# Mutating a minibinder against a VRR-NUC domain-containing protein

The target, a VRR-NUC domain-containing protein: MTTKTSTKKGRSGPEEQQQIAFFDYCNYMTLATKNMAYSLAFHIGNERKASIQRRIMMKRAGVKKGVPDICVPVPNDKYHALYIEMKIKPNRLSPEQADYLRHLNQCGNYAVVAWSADEAIETLEKYLHNKL

The starting design, an 88-residue minibinder: SKAEVIAKYIAYSPAILSAFIAIMKAAKKGKKKEKKALKKVVKKAEKFIKEEEEKEEDDDIDEEEEELLNALTPSLIVAKIVIKRADQ

Predicted structure:
């Protein structure tokens, strides 16, 4: 099935659909297994259109360029937390996104790009079961 | 119609969740049965969405109806991923 490109404002794009699917998976796994690690996964909401004054205050309040979309704040045997930047081709990782992921890895987290919900879910499962 | 879309959303969303949970809890033998059930729900939901998208081309669908159809799409994405992984 192909979703027709919407002409209506506000309809979620393909990248957001994959991100929602990832969090649907997390919700379903929480209910199915009672493993609360899935319920702790959250979206890092870091972007809104705003006036210039609002954007200045948001930056002062800690909004940063390049922060990944997804955080799973649950340690495994090797890493402190999992971060995932959700992408879908032909979108590209920005230099700020790449730098942020690199710095997260340098600090003992597992931080990667996923190019689909399937890839993100695979990463999550490997992370939680120490099979990276 | 809006009422038809709401009724289908109410039916398919929980059915996908129920089938997903059944797959995760099933022993190996039972996973084949539960996978088959999920495939049926996915097939019905995709047919419904396709039919409603055809009405959108004719300008029959309103904004609320489209939002509900859009809300089903991620659930179908995850259902297909689970079906694929259950085959492995």
């Amino acid at each position: 099935m192909t979703t027709k490109t919407s002409t209506k404002k506000g309809r979620s794009g393909p990248e957001e659909q994959q991100q929602i699917a990832f969090f649907d998976y997390c919700n379903y796994m929480t209910l199915a297994t009672k493993n609360m690690a899935y319920s702790l996964a959250f979206h890092i909401g870091n972007e809104r259109k705003a006036s210039i004054q609002r954007r200045i205050m948001m930056k002062r309040a800690g909004v940063k360029k390049g922060v990944p979309d997804i955080c799973v704040p649950v340690p495994n045997d090797k890493y402190h937390a999992l971060y995932i930047e959700m992408k879908i081709k032909p979108n590209r990782l920005s230099p700020e996104q790449a730098d942020y992921l690199r710095h997260l890895n340098q600090c003992g987290n597992y931080a990667v790009v996923a190019w689909s919900a399937d890839e993100a879910i695979e990463t999550l499962e490997k992370y939680l079961h120490n099979k990276l | 119609s809006k009422a038809e879309v709401i009724a289908k959303y109410i039916a398919y969303s929980p059915a996908i969740l129920s089938a997903f949970i059944a797959i995760m809890k099933a022993a190996k033998k039972g996973k084949k049965k539960e996978k088959k059930a999920l495939k049926k729900v996915v097939k019905k939901a995709e047919k419904f969405i396709k039919e409603e998208e055809e009405k959108e081309e004719d300008d029959d669908i309103d904004e609320e109806e489209e939002e509900l159809l859009n809300a089903l799409t991620p659930s179908l994405i995850v259902a297909k991923i689970v079906i694929k992984r259950a085959d492995q």

The site on the target had a helical face running from Q17 to A32, which included the aromatic pair Y25 and Y28. Beside it lay a second helical patch, from A117 to E125, and a loop made of K9, G10, R11 and S12. The binder approached mainly with its second and fourth helices.

Every structure and outcome here was computed, and none was confirmed by experiment. Each trial was built on and compared with the best design so far, called the working design.

## Trial 1: D62→E

The D62→E variant was predicted to keep the affinity of the starting design. This binder loop position made no steady contact with the target as either aspartate or glutamate, so lengthening the acid had little to act on. The mutation was set aside.

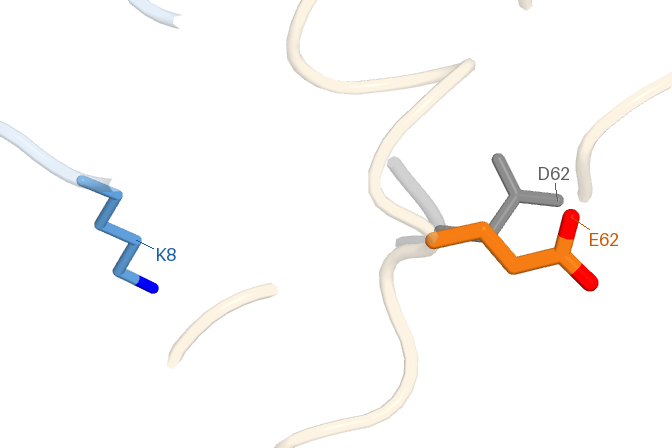
D62→E near the target's K8, with the old side chain in gray, the new one in orange and target residues in blue. Each close-up shows one of several predicted models, with close polar atoms joined by dashes; some don't hold up in repeat predictions, and the text doesn't count them.

## Trial 2: E56→Y

The model estimated that E56→Y boosted binding. On the binder's third helix, glutamate had only grazed the target's K4 and R11, whereas tyrosine packed against R11, plausibly because an aromatic ring offers arginine a broad surface. The binder's T73 also gained a hydrogen bond to R11, and its N70 gained one to the backbone of the target's S12. This became the working design.

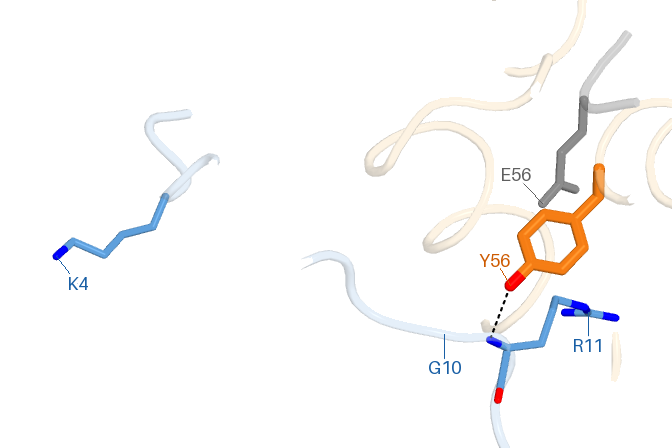
E56→Y with the target's K4, G10 and R11.

## Trial 3: E66→K + N70→S + I81→M

If E66→K + N70→S + I81→M were made, binding would probably be severely compromised. The variant could not be placed on the target with confidence, so its contacts were unknown. The binder's E66 and N70 had hydrogen-bonded to the target's loop, while its I81 had packed on the target's A117, D118 and I121. With two regions disturbed at once, no single mutation could be blamed, and none was kept.

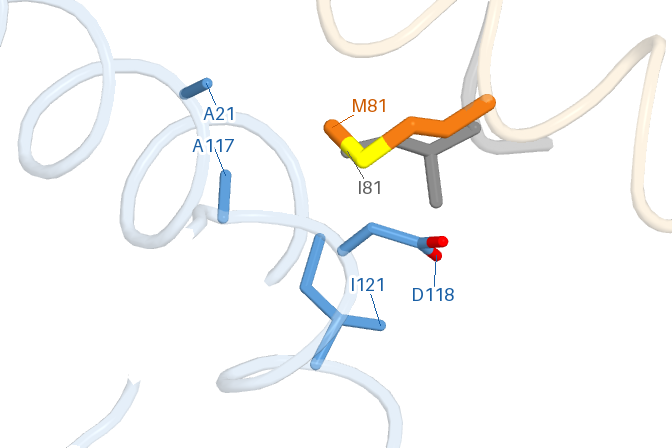
I81→M with the target's A21, A117, D118 and I121.

## Trial 4: Y56→E + S75→K + V82→L + R85→L

Predicted affinity for Y56→E + S75→K + V82→L + R85→L fell below that of the working design. The restored glutamate traded packing on the target's R11 for a salt bridge. Binder position 75 lost its hydrogen bond to the target's Y28, position 85 left the target's I121 and merely brushed Y25, and position 82 had no steady contact either way. Undoing the helpful tyrosine may have contributed. The set was dropped.

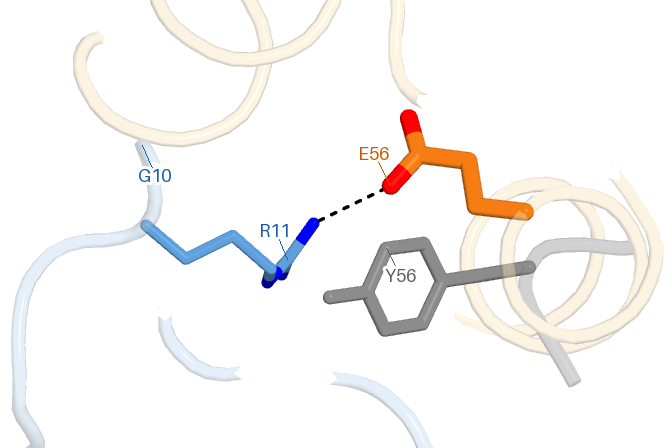
Y56→E with the target's G10 and R11.

## Trial 5: E66→K

In the E66→K variant, modelled recognition of the target was intact. Glutamate had packed on the target's G10 and hydrogen-bonded to the backbone of R11, while lysine made no steady contact. Those interactions thus seemed dispensable, and this charge reversal alone could not account for trial 3. The working design stayed as it was.

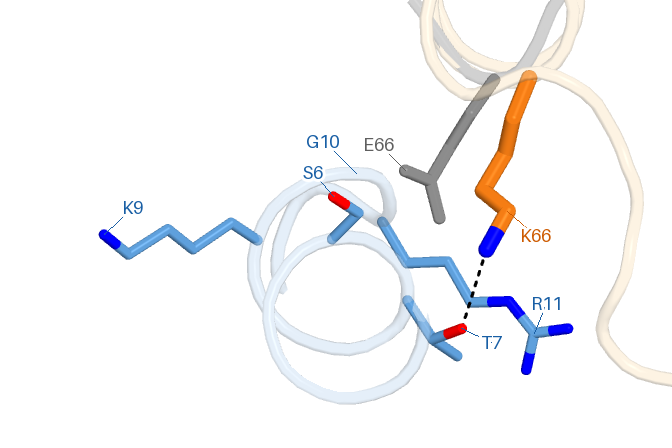
E66→K with the target's K9, G10 and R11.

## Trial 6: I49→Q + Y56→R + E63→T

The I49→Q + Y56→R + E63→T variant was expected to bind about as well as the working design. Binder positions 49 and 56 both lost touch with the target's R11, and position 63 had no steady partner before or after. New contacts elsewhere, including the binder's I21 on the target's L31, may have compensated. The tyrosine was apparently replaceable in this setting, but the variant was not adopted.

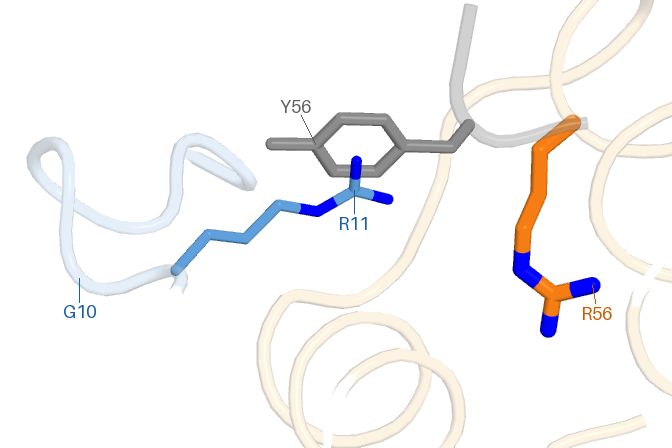
Y56→R with the target's G10 and R11.

## Trial 7: I21→N + T73→L + I77→T + V82→L

The model estimated that I21→N + T73→L + I77→T + V82→L sharply diminished binding, and it found no reliable pose. The binder's I21 had rested on the target's A32, and its I77 on the target's Q17, Q18 and A21. Making both smaller and more polar plausibly weakened that packing. Leucine also could not reproduce the hydrogen bond from binder T73 to target R11, while binder V82 had had no steady contact to lose. All four were discarded.

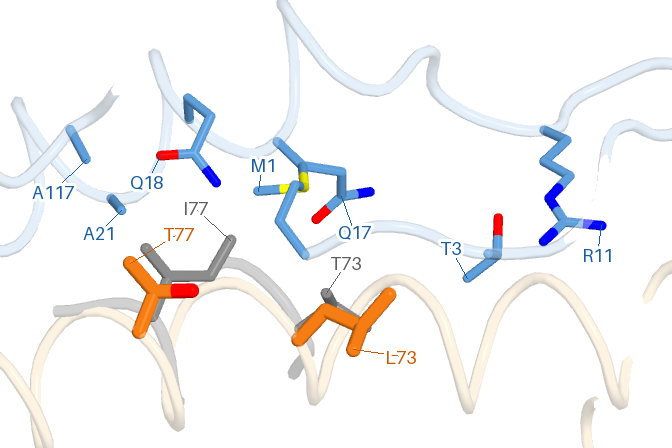
I77→T and T73→L with the target's R11, Q17, Q18 and A21.

## Trial 8: L17→G + S75→K + V78→A + R85→K

With L17→G + S75→K + V78→A + R85→K, binding would probably be unchanged. The binder's L17, S75 and V78 had all engaged the target's Y28, and their replacements grazed it at most. The smaller A78 settled on the target's A21, and K85 packed on the target's Y25 instead of I121. The binder's I21 picked up the target's L31, which the leucine had vacated. This part of the interface seemed able to rearrange, though nothing was carried forward.

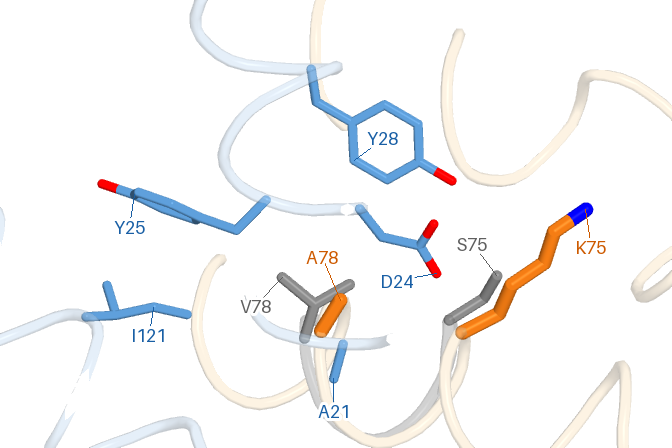
V78→A and S75→K with the target's A21, D24, Y25 and Y28.

## Trial 9: L69→A

Predicted affinity was retained with L69→A. The binder lost a backbone hydrogen bond from this position to the target's R11, and its neighbor N70 let go of the target's S12. A new salt bridge from binder E57 to target K4 and a hydrogen bond from binder S75 to target D24 may have balanced the losses. Leucine stayed in the working design.

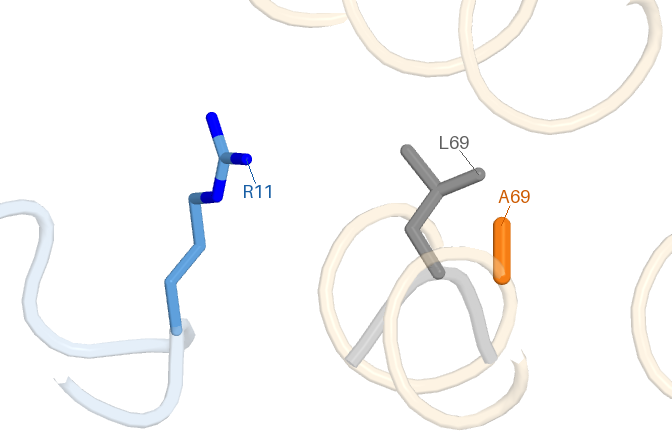
L69→A with the target's R11.

## Trial 10: E66→D

In the E66→D variant, computed recognition of the target was essentially the same. The shorter acid packed on the target's R11 and formed a salt bridge with it, replacing contacts with G10 and the loop backbone. However, the binder's E53, Y56 and N70 each lost an interaction with R11, so the arginine seemed simply to have changed partners. The mutation was not kept.

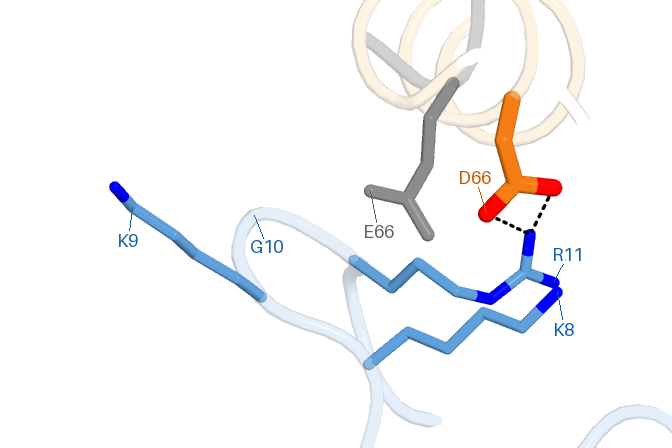
E66→D with the target's K9, G10 and R11.

## Trial 11: L17→G + E63→D + E67→D

The L17→G + E63→D + E67→D variant was predicted to gain a great deal of affinity. Removing the binder's leucine gave up its packing on the target's Y28 and L31, and the binder's I21 took over both. Neither acidic position had a steady contact before or after, and several interactions with the target's R11 disappeared.

The contacts did not explain so large a gain, and L17→G had also been part of the neutral trial 8, so it could not take sole credit. All three mutations entered the working design.

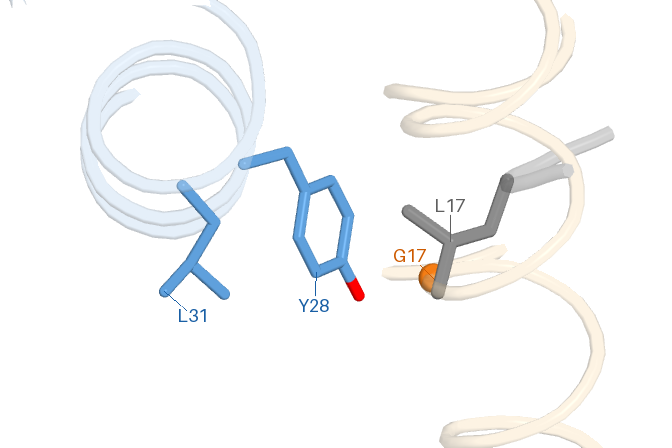
L17→G with the target's Y28 and L31.

## Trial 12: D63→V + S75→K + K84→M + R85→E

The model estimated that D63→V + S75→K + K84→M + R85→E greatly weakened binding, leaving no trustworthy pose. The binder's K84 and R85 had both formed salt bridges with the target's D118. Methionine removed one positive charge, and glutamate put a negative one near the target's D118 and E122, which made repulsion a reasonable suspect. Binder positions 63 and 75 had contributed little direct contact, but their effects were not isolated. The set was rejected.

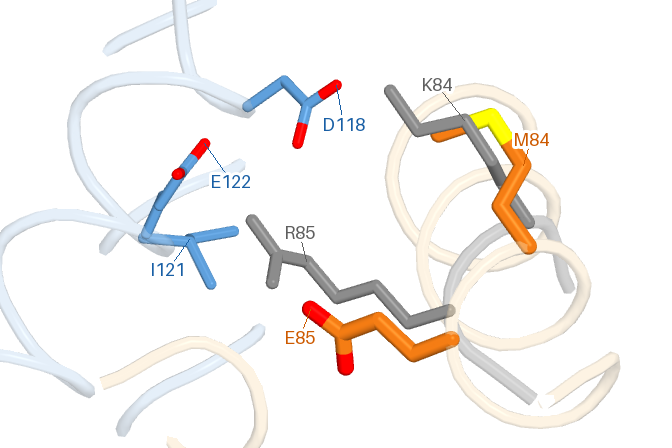
R85→E and K84→M, laid onto the earlier design's pose, with the target's D118, I121 and E122.

## Trial 13: G17→A + M24→R + E66→R + N70→Q

If G17→A + M24→R + E66→R + N70→Q were made, binding would probably suffer badly. The binder's new A17 packed on the target's Y28, while its I21 lost that contact. Binder R24 still lay on the target's M29 and A32, but brought a charge to a nonpolar patch, a possible cost. Binder R66 had no steady partner, and Q70 only skimmed the target's S12 and Q17. The working design was left alone.

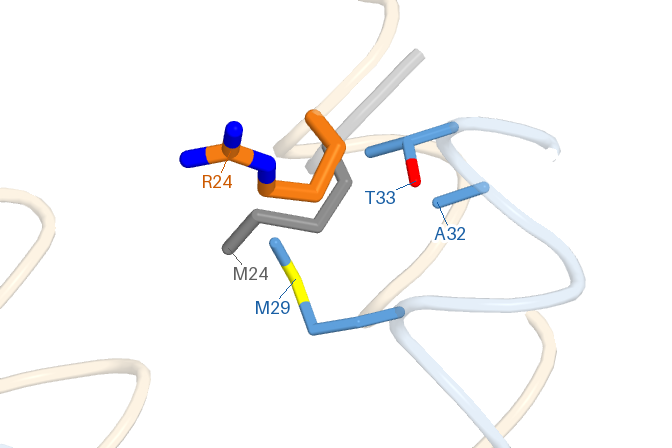
M24→R with the target's M29, A32 and T33.

## Trial 14: I21→F + K25→Q + P74→S

Predicted affinity for I21→F + K25→Q + P74→S was far below that of the working design. The binder's P74 had nestled against the target's Q17, I20 and A21, whereas serine reached only I20. The bulkier binder F21 kept the target's L31 and A32 but missed Y28, and binder Q25 hydrogen-bonded to the backbone of A32. The pose shifted and gained contacts with the target's R11, which apparently could not make up for poorer helix packing. None of the three was kept.

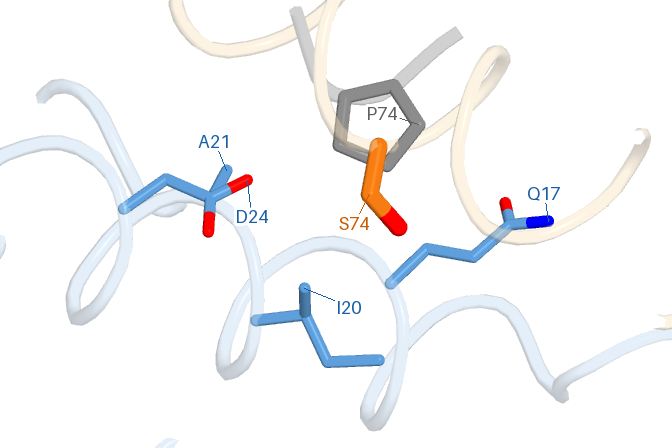
P74→S with the target's Q17, I20, A21 and D24.

## Trial 15: D63→Y

In the D63→Y variant, modelled recognition of the target was much poorer. Neither side chain touched the target steadily. The losses were remote, including binder I21 on target Y28 and binder V82 on target Y25, so local contacts offered no explanation. Since threonine had been tolerated here in trial 6, a strict need for negative charge was not established either. Aspartate stayed.

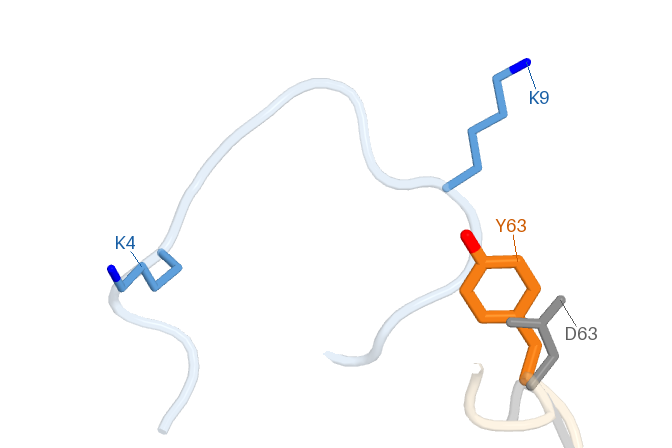
D63→Y with the target's K4 and K9.

## Trial 16: Y56→R + E66→I + N70→D + S75→K

The Y56→R + E66→I + N70→D + S75→K variant was predicted to gain affinity. The binder's N70 had hardly reached the target, but D70 formed a salt bridge with the target's R11 and hydrogen bonds with S12. Binder I66 packed on the target's K9 and R11, whose long side chains offer nonpolar surface. Binder R56 and K75 made only glancing contacts.

Elsewhere, binder E53 paired with target R11, and binder D63 and D67 engaged target K9. This fuller hold on the basic loop was the likeliest source of the gain, though no mutation was tested alone. All four were carried forward.

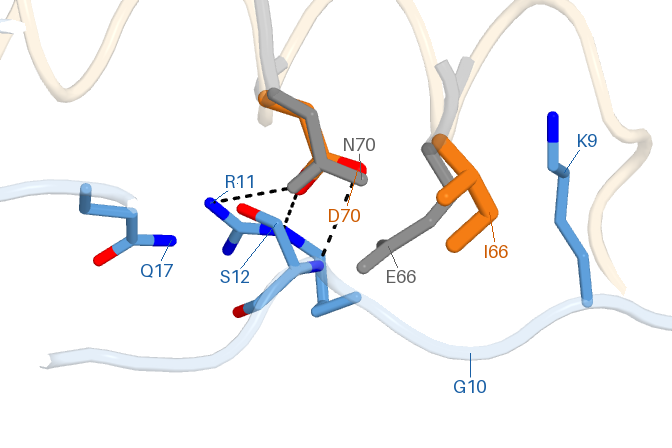
N70→D and E66→I, with the old binder laid onto the new pose, beside the target's K9, R11, S12 and Q17.

## The final design

The trial 16 variant was the best overall, with a confidently modelled interface and predicted binding far better than at the start. It differed from the starting design by L17→G + E56→R + E63→D + E66→I + E67→D + N70→D + S75→K.

Its sequence: SKAEVIAKYIAYSPAIGSAFIAIMKAAKKGKKKEKKALKKVVKKAEKFIKEEEEKREDDDIDDEEIDLLDALTPKLIVAKIVIKRADQ

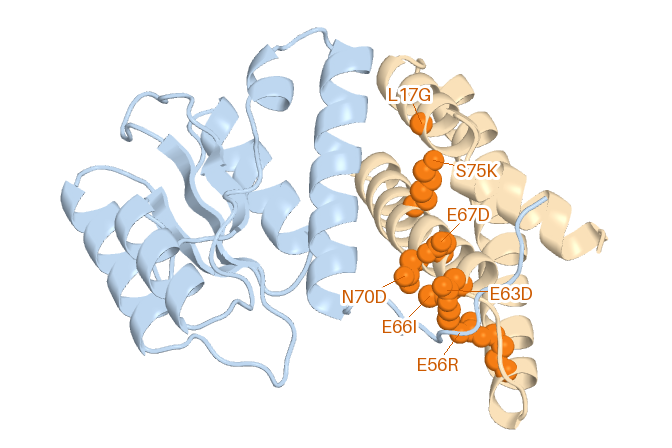
The final complex, with the target in pale blue, the binder in pale orange and the side chains that differ from the start as orange spheres.

## What this target wants from a binder

The predictions favored nonpolar packing on the target's helices. Binder F20, I21 and M24 covered the stretch from the target's Y25 to A32. Binder P74, I77 and V78 lay along the target's Q17 to Y25, and binder I81 met the target's A117, D118 and I121. Binder position 17 did not need a large side chain.

At the edges, they favored complementary charge. The target's K9 and R11 were met by binder acids at 53, 63, 67 and 70, supported by isoleucine at 66 and a hydrogen bond from T73. The target's acidic patch around D118 suited basic residues at binder positions 84 and 85.

The predictions argued against polar or charged replacements at binder positions 21, 24, 74 and 77, and against removing the positive charges at 84 and 85, although that evidence came from combined mutations. The one warning from a single mutation was against tyrosine at binder position 63, where the change was predicted to be costly even without direct contact.